# Reading a minibinder interface on a STAS/SEC14 protein

A phenylalanine stands out at this binding site, its ring carried on a helix beside a proline, with polar loops nearby. It belongs to our target, a STAS/SEC14 domain-containing protein from Salinibacter ruber.

Target sequence: MSLENCPAFPAPMASRMRTDAHTYSIEWDEDIDAVVFRWHDFASGDRFREGARALLEAVRSTEASKLLVDAQNMTAHDKADQRWLGNEWMPKVIEAEIEHSVTVHEANPFAEAEMKALLSRLDGHDVSSIMTSDMEKARAWIADK

Starting minibinder, 63 residues: SLDVDKETLAEFKVQLEEFKAAYRKTLREGKKSKANRKELKRLRRLISRGKEMIAEVEYILFN

This is the structural model for those sequences.
């Protein structure tokens, strides 16, 4: 029995200031006032989708308006995962009312092209989204929002 | 879908060759290191995807 179901900062999320959970971590970063999600290794299939769902849940439970995703390890997404992101996951992110998002990609033209294609699905929605291969630029940008 | 031109295709081809060279170099350093085995896996994935992206761009540009 849990009469203390608080939607803000569920216990597992609130206890993770810096935590490895398999191939990703999620934390609230007080310096930039954002949810920070990091892929620590490449993931596909169930592991990838588990991480993506965990990010969505963290955004919902914190009611965060700002998001930084470190995707430097995720170049060459599995094609089925890309379709799942666009069809299933991104509409739910849009509903969560994120206002600003920055994604950090690997510094090469393949990663840049892939990320641009993925982020184009946000065109026409009220999400201000950028991508960069420079983590310091990403942090500075999101902090100013 | 990719929004590409001939300059982008050239950049992709250069990057692919750099990944292939890195793969050969890492392979020469040996598979005994866990770090080297992980890097070889990464490079195989990037090389494979890069070839697919180049083929897709070539189809778009020259079809």
């Amino acid at each position: 029995m849990s009469l203390e179901n608080c939607p803000a900062f569920p216990a597992p999320m609130a206890s993770r200031m810096r935590t490895d959970a398999h191939t990703y971590s999620i934390e609230w970063d007080e310096d930039i006032d954002a949810v920070v999600f990091r892929w620590h290794d490449f993931a596909s299939g169930d592991r990838f989708r588990e991480g993506a769902r965990a990010l969505l849940e963290a955004v919902r439970s914190t009611e965060a308006s700002k998001l930084l995703v470190d995707a430097q390890n995720m170049t060459a997404h599995d094609k089925a995962d890309q379709r799942w992101l666009g069809n299933e996951w991104m509409p739910k992110v849009i509903e969560a009312e994120i206002e600003h998002s920055v994604t950090v990609h690997e510094a090469n033209p393949f990663a840049e092209a892939e990320m641009k294609a993925l982020l184009s699905r946000l065109d026409g929605h009220d999400v201000s989204s950028i991508m960069t291969s420079d983590m310091e630029k990403a942090r500075a940008w999101i902090a100013d929002k | 879908s990719l929004d590409v031109d001939k300059e982008t295709l050239a950049e992709f081809k250069v990057q692919l060759e750099e990944f292939k060279a890195a793969y050969r170099k890492t392979l020469r350093e040996g598979k005994k290191s866990k770090a080297n085995r992980k890097e070889l896996k990464r490079l195989r994935r990037l090389i494979s995807r890069g070839k697919e992206m180049i083929a897709e761009v070539e189809y778009i540009l020259f079809n």

All structures and binding effects here are computed, and none has been tested by experiment.

On the binder's first helix, Phe12, Gln15 and Phe19 gather around target Phe110. On its second, Arg45, Leu46 and Arg49 lie along target Thr75 and Ala76. Every mutation is in the binder, and each mutant is built on, and compared with, the best design so far.

## Leu2Phe/Gln15Glu/Glu52Gln

Per the model, this mutant probably does not alter affinity. In the opening loop, Phe2 gains a contact with target Ala113. Glu15 lies against target Asn108, Pro109 and Phe110 as glutamine does, while Gln52 gives up a salt bridge to target Lys79. The effects may be small or may cancel, and the starting design stays.

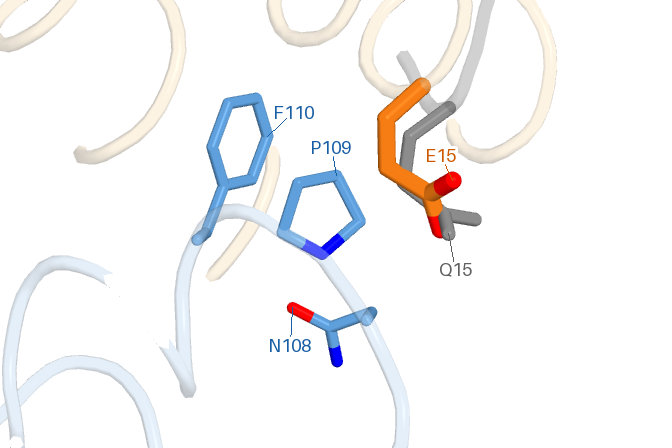
Gln15Glu, with the old side chain in gray, the new in orange, and target Asn108, Pro109 and Phe110 in blue. The close-ups each come from a single predicted structure, whose polar contacts are dashed; the text follows the consensus of the predictions, so the two can differ.

## Arg45Ala

Arg45Ala brings a large predicted loss in affinity. Arginine rests on target Phe42 and hydrogen-bonds to the backbone of target Thr75, whereas alanine keeps only the Phe42 contact. Contacts also shift on both helices, with binder Arg42 losing its salt bridge to target Glu106. The long side chain may help seat the whole binder.

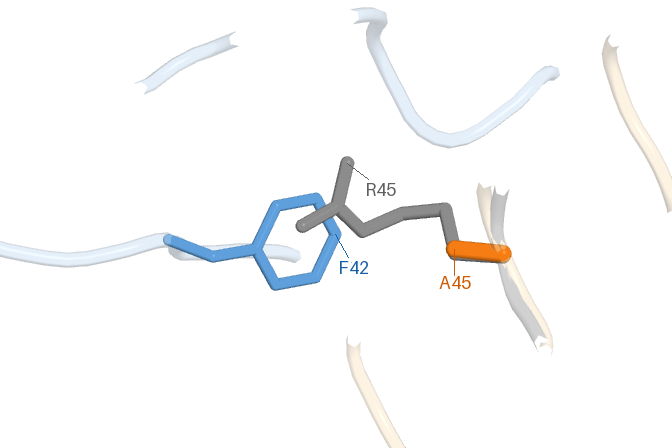
Arg45Ala beside target Phe42, with the old binder superimposed on the new pose.

## Phe12Tyr

Think of Phe12Tyr as a predicted upgrade to binding. The ring stays on target Pro109 and Phe110 but leaves Ala113. Binder Glu11 now meets target Pro109 and binder Arg49 pairs with target Glu114, although Arg45 loses its bond to the target backbone. The gain may come from these adjustments more than from the added hydroxyl itself. Tyr12 is carried forward.

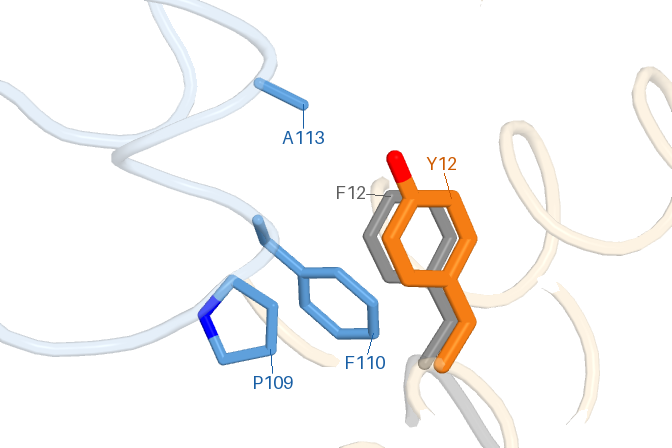
Phe12Tyr with target Pro109, Phe110 and Ala113.

## Tyr12Phe/Gln15Ala/Arg49Asp

Modelled binding worsens with this mutant. Phe12 regains target Ala113, and Ala15 still touches target Pro109 and Phe110. Asp49 pairs with target Lys79, but it loses arginine's hydrogen bond to the target His77 backbone and puts a negative charge near target Glu114. That charge reversal is a plausible cost, though undoing Tyr12 may also contribute.

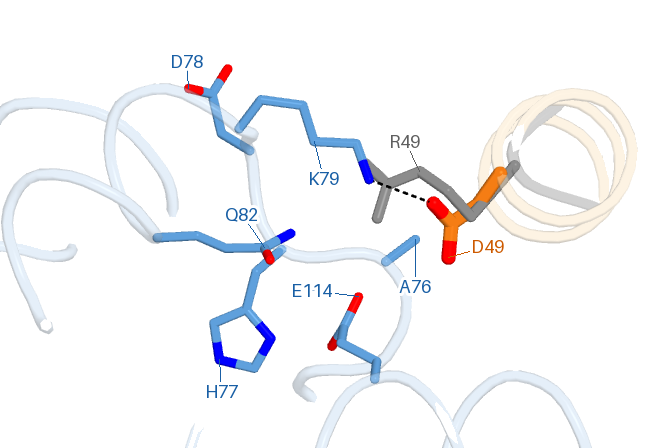
Arg49Asp among target Ala76, His77, Asp78, Lys79, Gln82 and Glu114.

## Tyr12Met

In the Tyr12Met mutant, the predicted interaction is strengthened. Methionine covers target Pro109 and Phe110, as tyrosine does. Elsewhere, binder Leu2 reaches target Ala113 and binder Arg45 bonds to the backbone of target Thr75 and Ala76, while the salt bridges to target Glu106 and Glu114 disappear. A flexible hydrophobic chain perhaps lets the helices settle better than a rigid ring does. Met12 is kept.

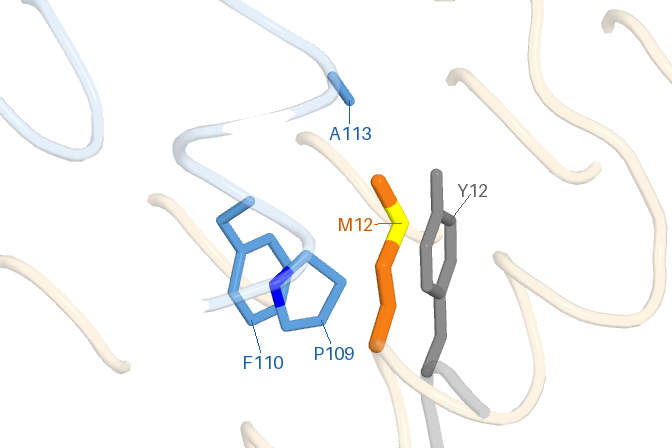
Tyr12Met with target Pro109, Phe110 and Ala113.

## Thr8Glu

Thr8Glu and the best design so far are expected to bind about equally. On the first helix, threonine only grazes target Pro109, whereas glutamate forms a salt bridge with target Lys116, which also bonds to the backbone of binder Asp3. Such pairing may barely repay the cost of shedding water. The mutation is set aside.

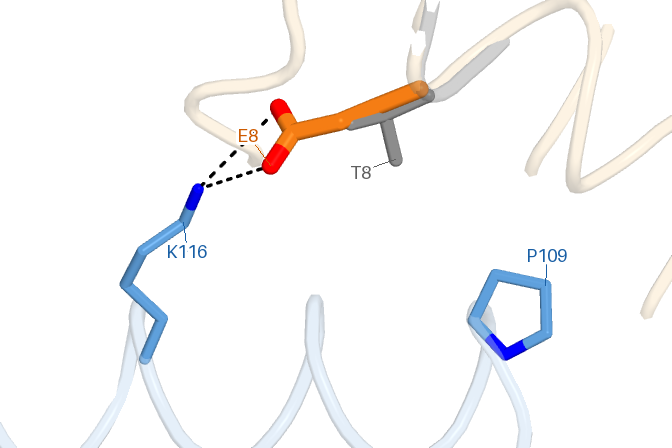
Thr8Glu with target Pro109 and Lys116.

## Val4Met

Per the model, Val4Met probably lowers affinity. Valine, in the opening loop, sits against target Ala113. Methionine finds no stable contact, and binder Asp3 meets that alanine instead. A compact hydrophobic side chain seems to suit this small nonpolar patch better.

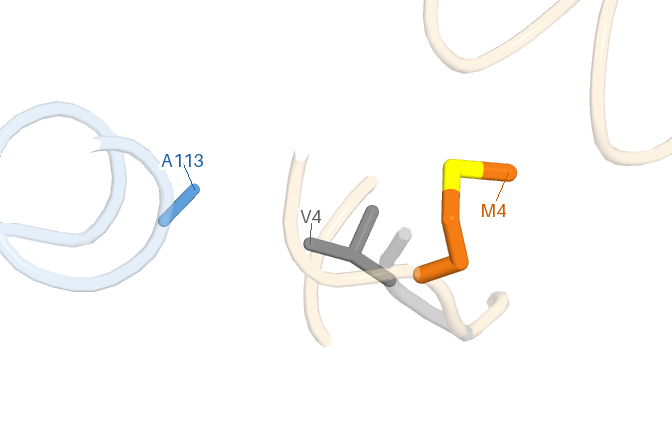
Val4Met beside target Ala113.

## Lys34Glu/Ala35Glu/Arg49Lys

This mutant shows a computed loss in affinity. Positions 34 and 35, on the second helix, make no lasting target contact before or after. Lys49 stays on target Ala76 but trades the His77 backbone bond for a salt bridge with target Asp78. Binder Lys38 also loses its pairing with target Asp41, and Arg45 its bond to target Ala76. This mutant alone cannot apportion the cost.

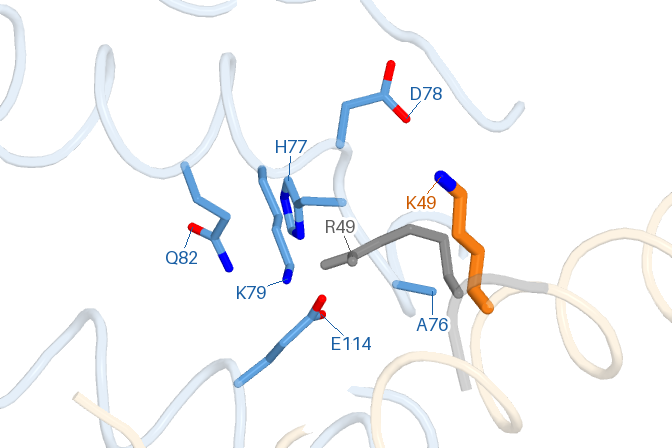
Arg49Lys among target Ala76, His77, Asp78, Lys79, Gln82 and Glu114.

## Val57Ala

Think of Val57Ala as neutral for predicted binding. Neither side chain engages the target from this position late in the second helix, which probably explains the indifference. Val57 stays.

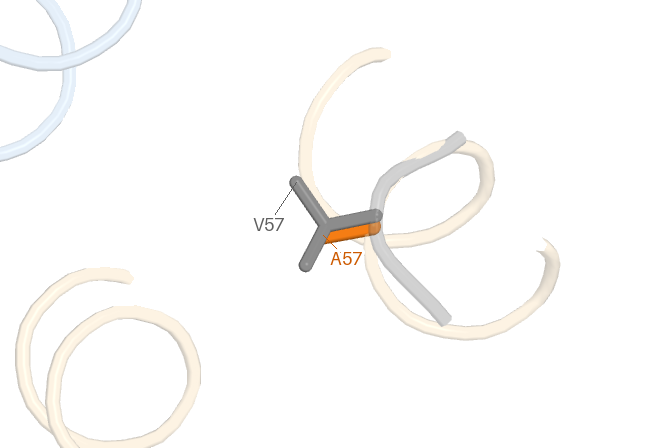
Val57Ala, with no target residue near enough to draw.

## Arg45Pro

Predicted binding with Arg45Pro worsens sharply. Proline scarcely reaches target Phe42 and cannot replace arginine's hydrogen bonds to the backbone of target Thr75 and Ala76. It may also distort the helix, but alanine's similar result points to the missing arginine as the shared cause.

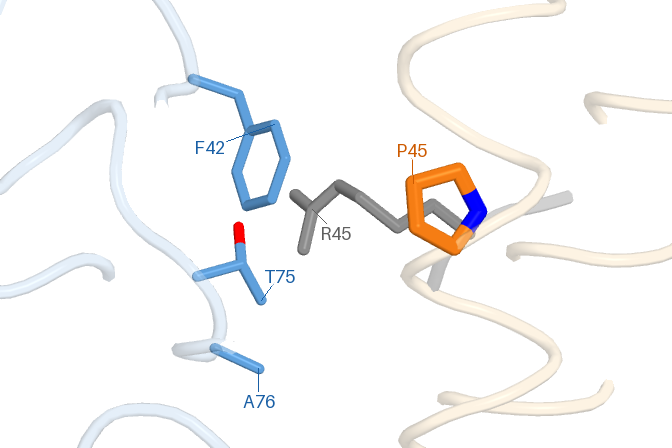
Arg45Pro with target Phe42, Thr75 and Ala76.

## Glu11Leu/Leu16Ala/Met53Trp

In this mutant, the modelled interaction is greatly weakened. Beforehand, Glu11 touches target Pro109, Leu16 brushes target Phe110, and Met53 reaches from the second helix to target Ala76, Phe110 and Glu114. The mutant cannot be placed reliably on the target, so its contacts are unknown. Tryptophan may be too bulky, or alanine may loosen the binder's core, but neither effect is isolated.

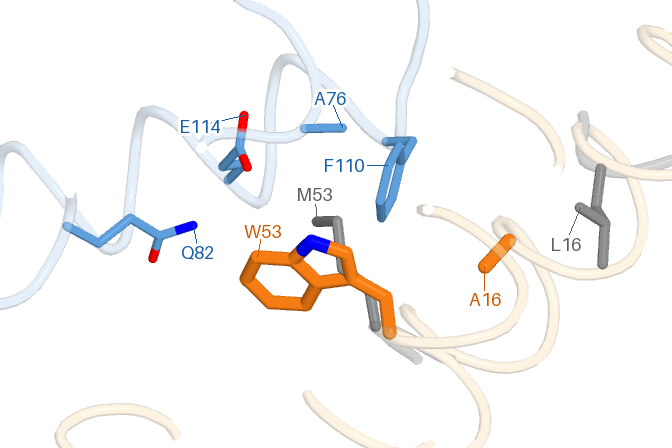
Met53Trp and Leu16Ala with target Ala76, Gln82, Phe110 and Glu114.

## Leu2Phe

Against the best design so far, Leu2Phe is predicted to bind about the same. Both loop side chains lean on target Ala113, whose methyl group probably offers little extra surface to a ring. Leu2 stays.

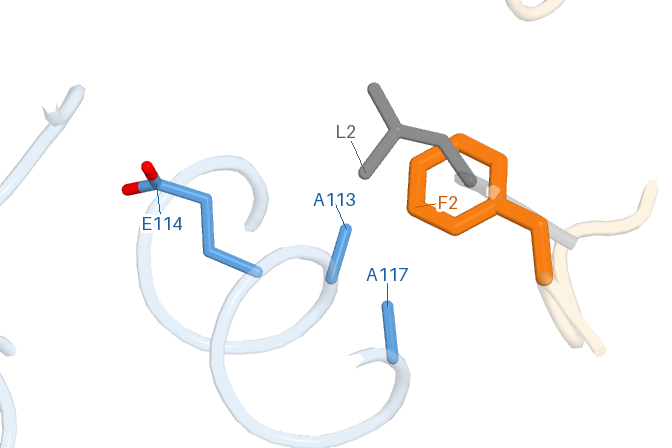
Leu2Phe with target Ala113, Glu114 and Ala117.

## Arg49Lys

Per the model, Arg49Lys alone probably lowers affinity. Lysine keeps the charge and the contact with target Ala76 but loses the bond to the target His77 backbone. A restored salt bridge between binder Arg42 and target Glu106 does not make up the difference. Arginine's reach and broad hydrogen-bonding head appear to matter beyond its charge.

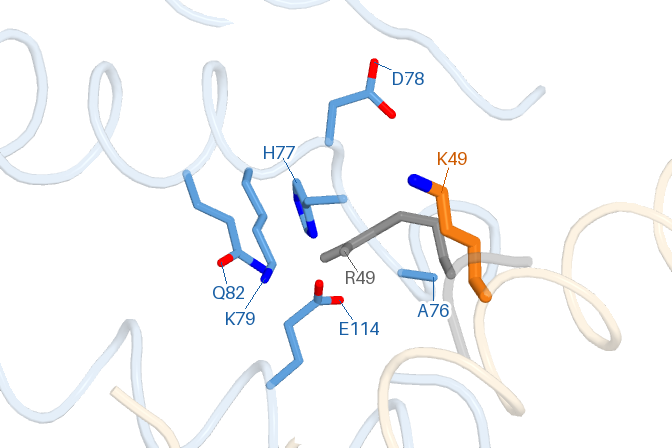
Arg49Lys with target Ala76, His77, Asp78, Lys79, Gln82 and Glu114.

## Asp3Leu/Arg49Ser/Ile54Leu

This mutant shows a large computed loss in affinity. Loop position 3 only skims target Lys116 either way. Ser49 keeps target Ala76 without bonding to His77, and Leu54, on the second helix, loses isoleucine's contact with target Phe110. Binder Arg45 also loses its bond to target Ala76, and Met53 its contact with target Glu114. Weakening polar and hydrophobic contacts together may explain the size of the drop.

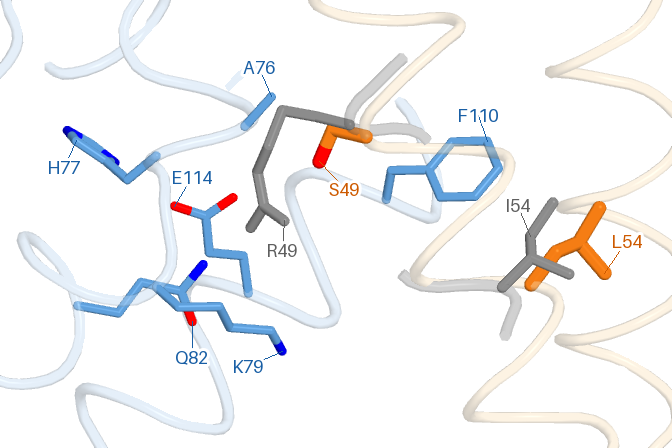
Arg49Ser and Ile54Leu with target Ala76, His77, Lys79, Gln82, Phe110 and Glu114.

## Arg49Glu

Think of Arg49Glu as a predicted downgrade. Glutamate still touches target Ala76, but the His77 bond goes, as does binder Arg45's bond to target Ala76. Every replacement tried at position 49 loses target His77, suggesting that this backbone needs a long, well-aimed hydrogen-bond donor.

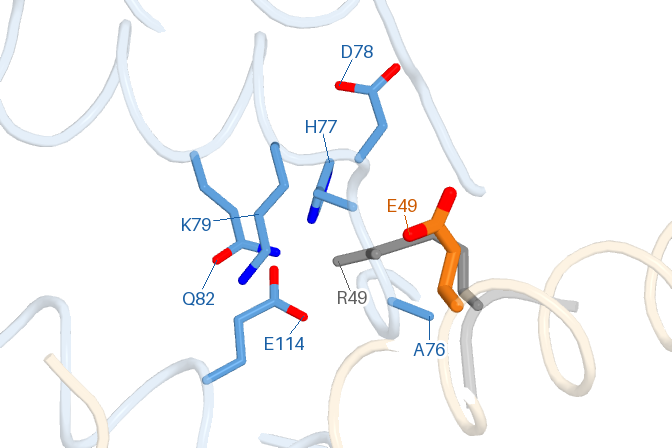
Arg49Glu among target Ala76, His77, Asp78, Lys79, Gln82 and Glu114.

## Thr8Glu/Glu11Ala/Phe19Tyr

Modelled binding improves with these first-helix mutations. Glu8 pairs with target Lys116, Ala11 keeps the contact with target Pro109, and Tyr19 stays on target Phe110 while adding a hydrogen bond to target Asn108. New hydrogen bonds also join binder Gln15 to target Asn108, binder Arg49 to target Gln82, and the binder Asp3 backbone to target Lys116. Since Thr8Glu alone is neutral, the gain probably needs at least one of its companions. All three are carried forward.

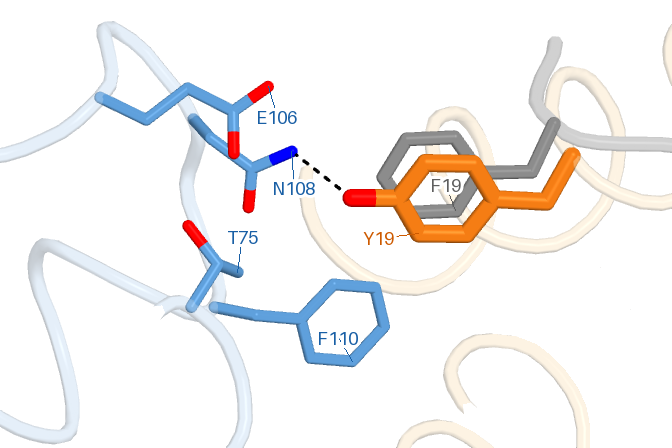
Phe19Tyr with target Thr75, Glu106, Asn108 and Phe110.

## Leu16Pro

In the Leu16Pro mutant, the predicted interaction is much weaker. Proline makes fuller contact with target Phe110 than leucine does, but binder Gln15 lets go of target Asn108 and Arg45 loses its bond to target Ala76. Lacking a backbone amide hydrogen, proline probably disrupts the first helix.

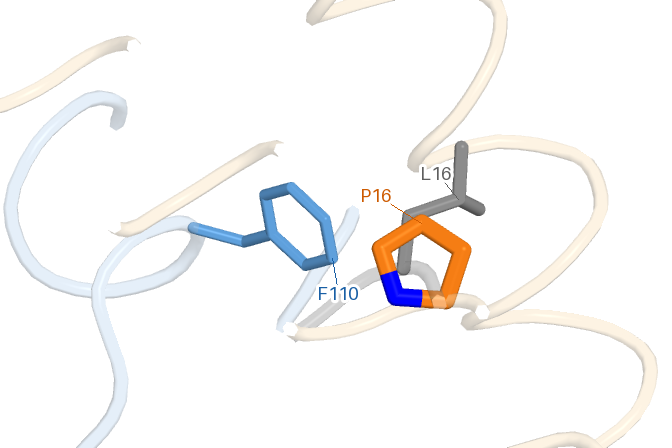
Leu16Pro beside target Phe110.

## Lys38Ser

Lys38Ser and the best design so far are expected to bind alike. Serine removes the second helix's salt bridge to target Asp41 and makes no contact in its place, so that pair seems to contribute little. Lys38 stays.

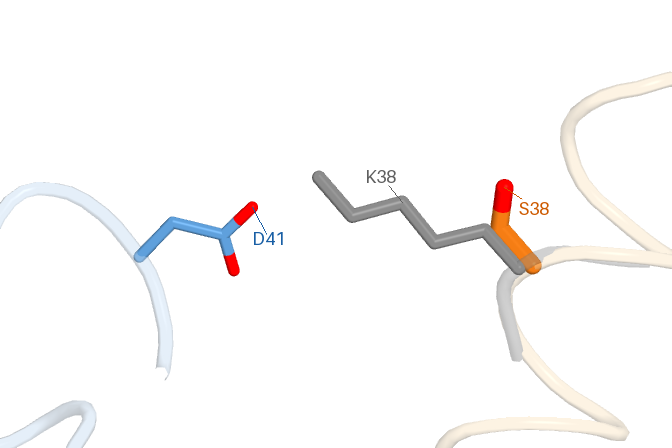
Lys38Ser beside target Asp41.

## Asp3Asn/Tyr19Trp/Thr26Val

Per the model, this mutant probably leaves affinity unchanged. Asn3 keeps the backbone bond to target Lys116, and position 26, on the first helix, remains out of contact. Trp19 rests on target Phe110 and Thr75, but neither it nor Gln15 hydrogen-bonds to target Asn108. Extra packing may offset that loss, or those bonds may matter little. The mutant is not adopted.

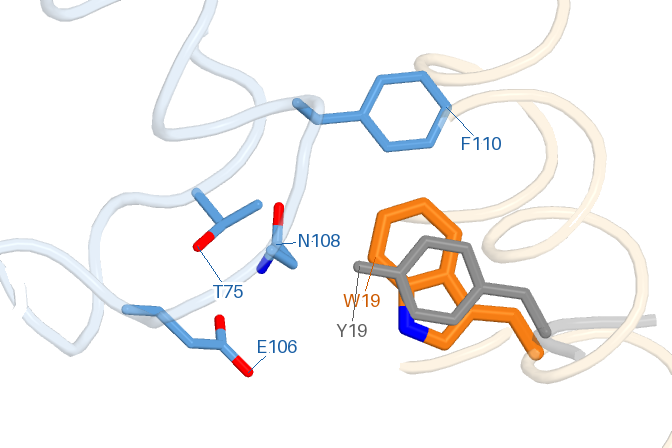
Tyr19Trp with target Thr75, Glu106, Asn108 and Phe110.

## The resulting design

The best design overall is the start plus Thr8Glu/Glu11Ala/Phe12Met/Phe19Tyr. It is predicted to bind far better than the start, and its interface is modelled with confidence.

Final sequence: SLDVDKEELAAMKVQLEEYKAAYRKTLREGKKSKANRKELKRLRRLISRGKEMIAEVEYILFN

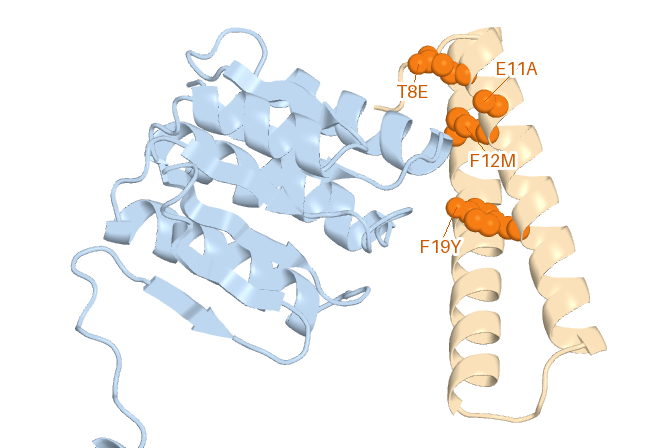
The whole final complex, with the target pale blue, the binder pale orange, and side chains that differ from the start as orange spheres.

## What this target wants from a binder

The predictions favor arginine at binder positions 45 and 49. The first lies on target Phe42 and bonds to the backbone of target Thr75 and Ala76, and the second bonds to the target's His77 backbone and to Gln82. Even lysine falls short at 49.

They also favor hydrophobic cover around target Pro109 and Phe110: methionine over an aromatic ring at binder position 12, an aromatic such as tyrosine at 19, and Met53 and Ile54, although these last two are changed only alongside other mutations. Valine at position 4 suits target Ala113 better than methionine does.

The salt bridges to target Asp41 and Lys116 make little predicted difference individually. The changes to avoid are proline within the contacting helices, a short side chain at 45, and a shorter or acidic one at 49.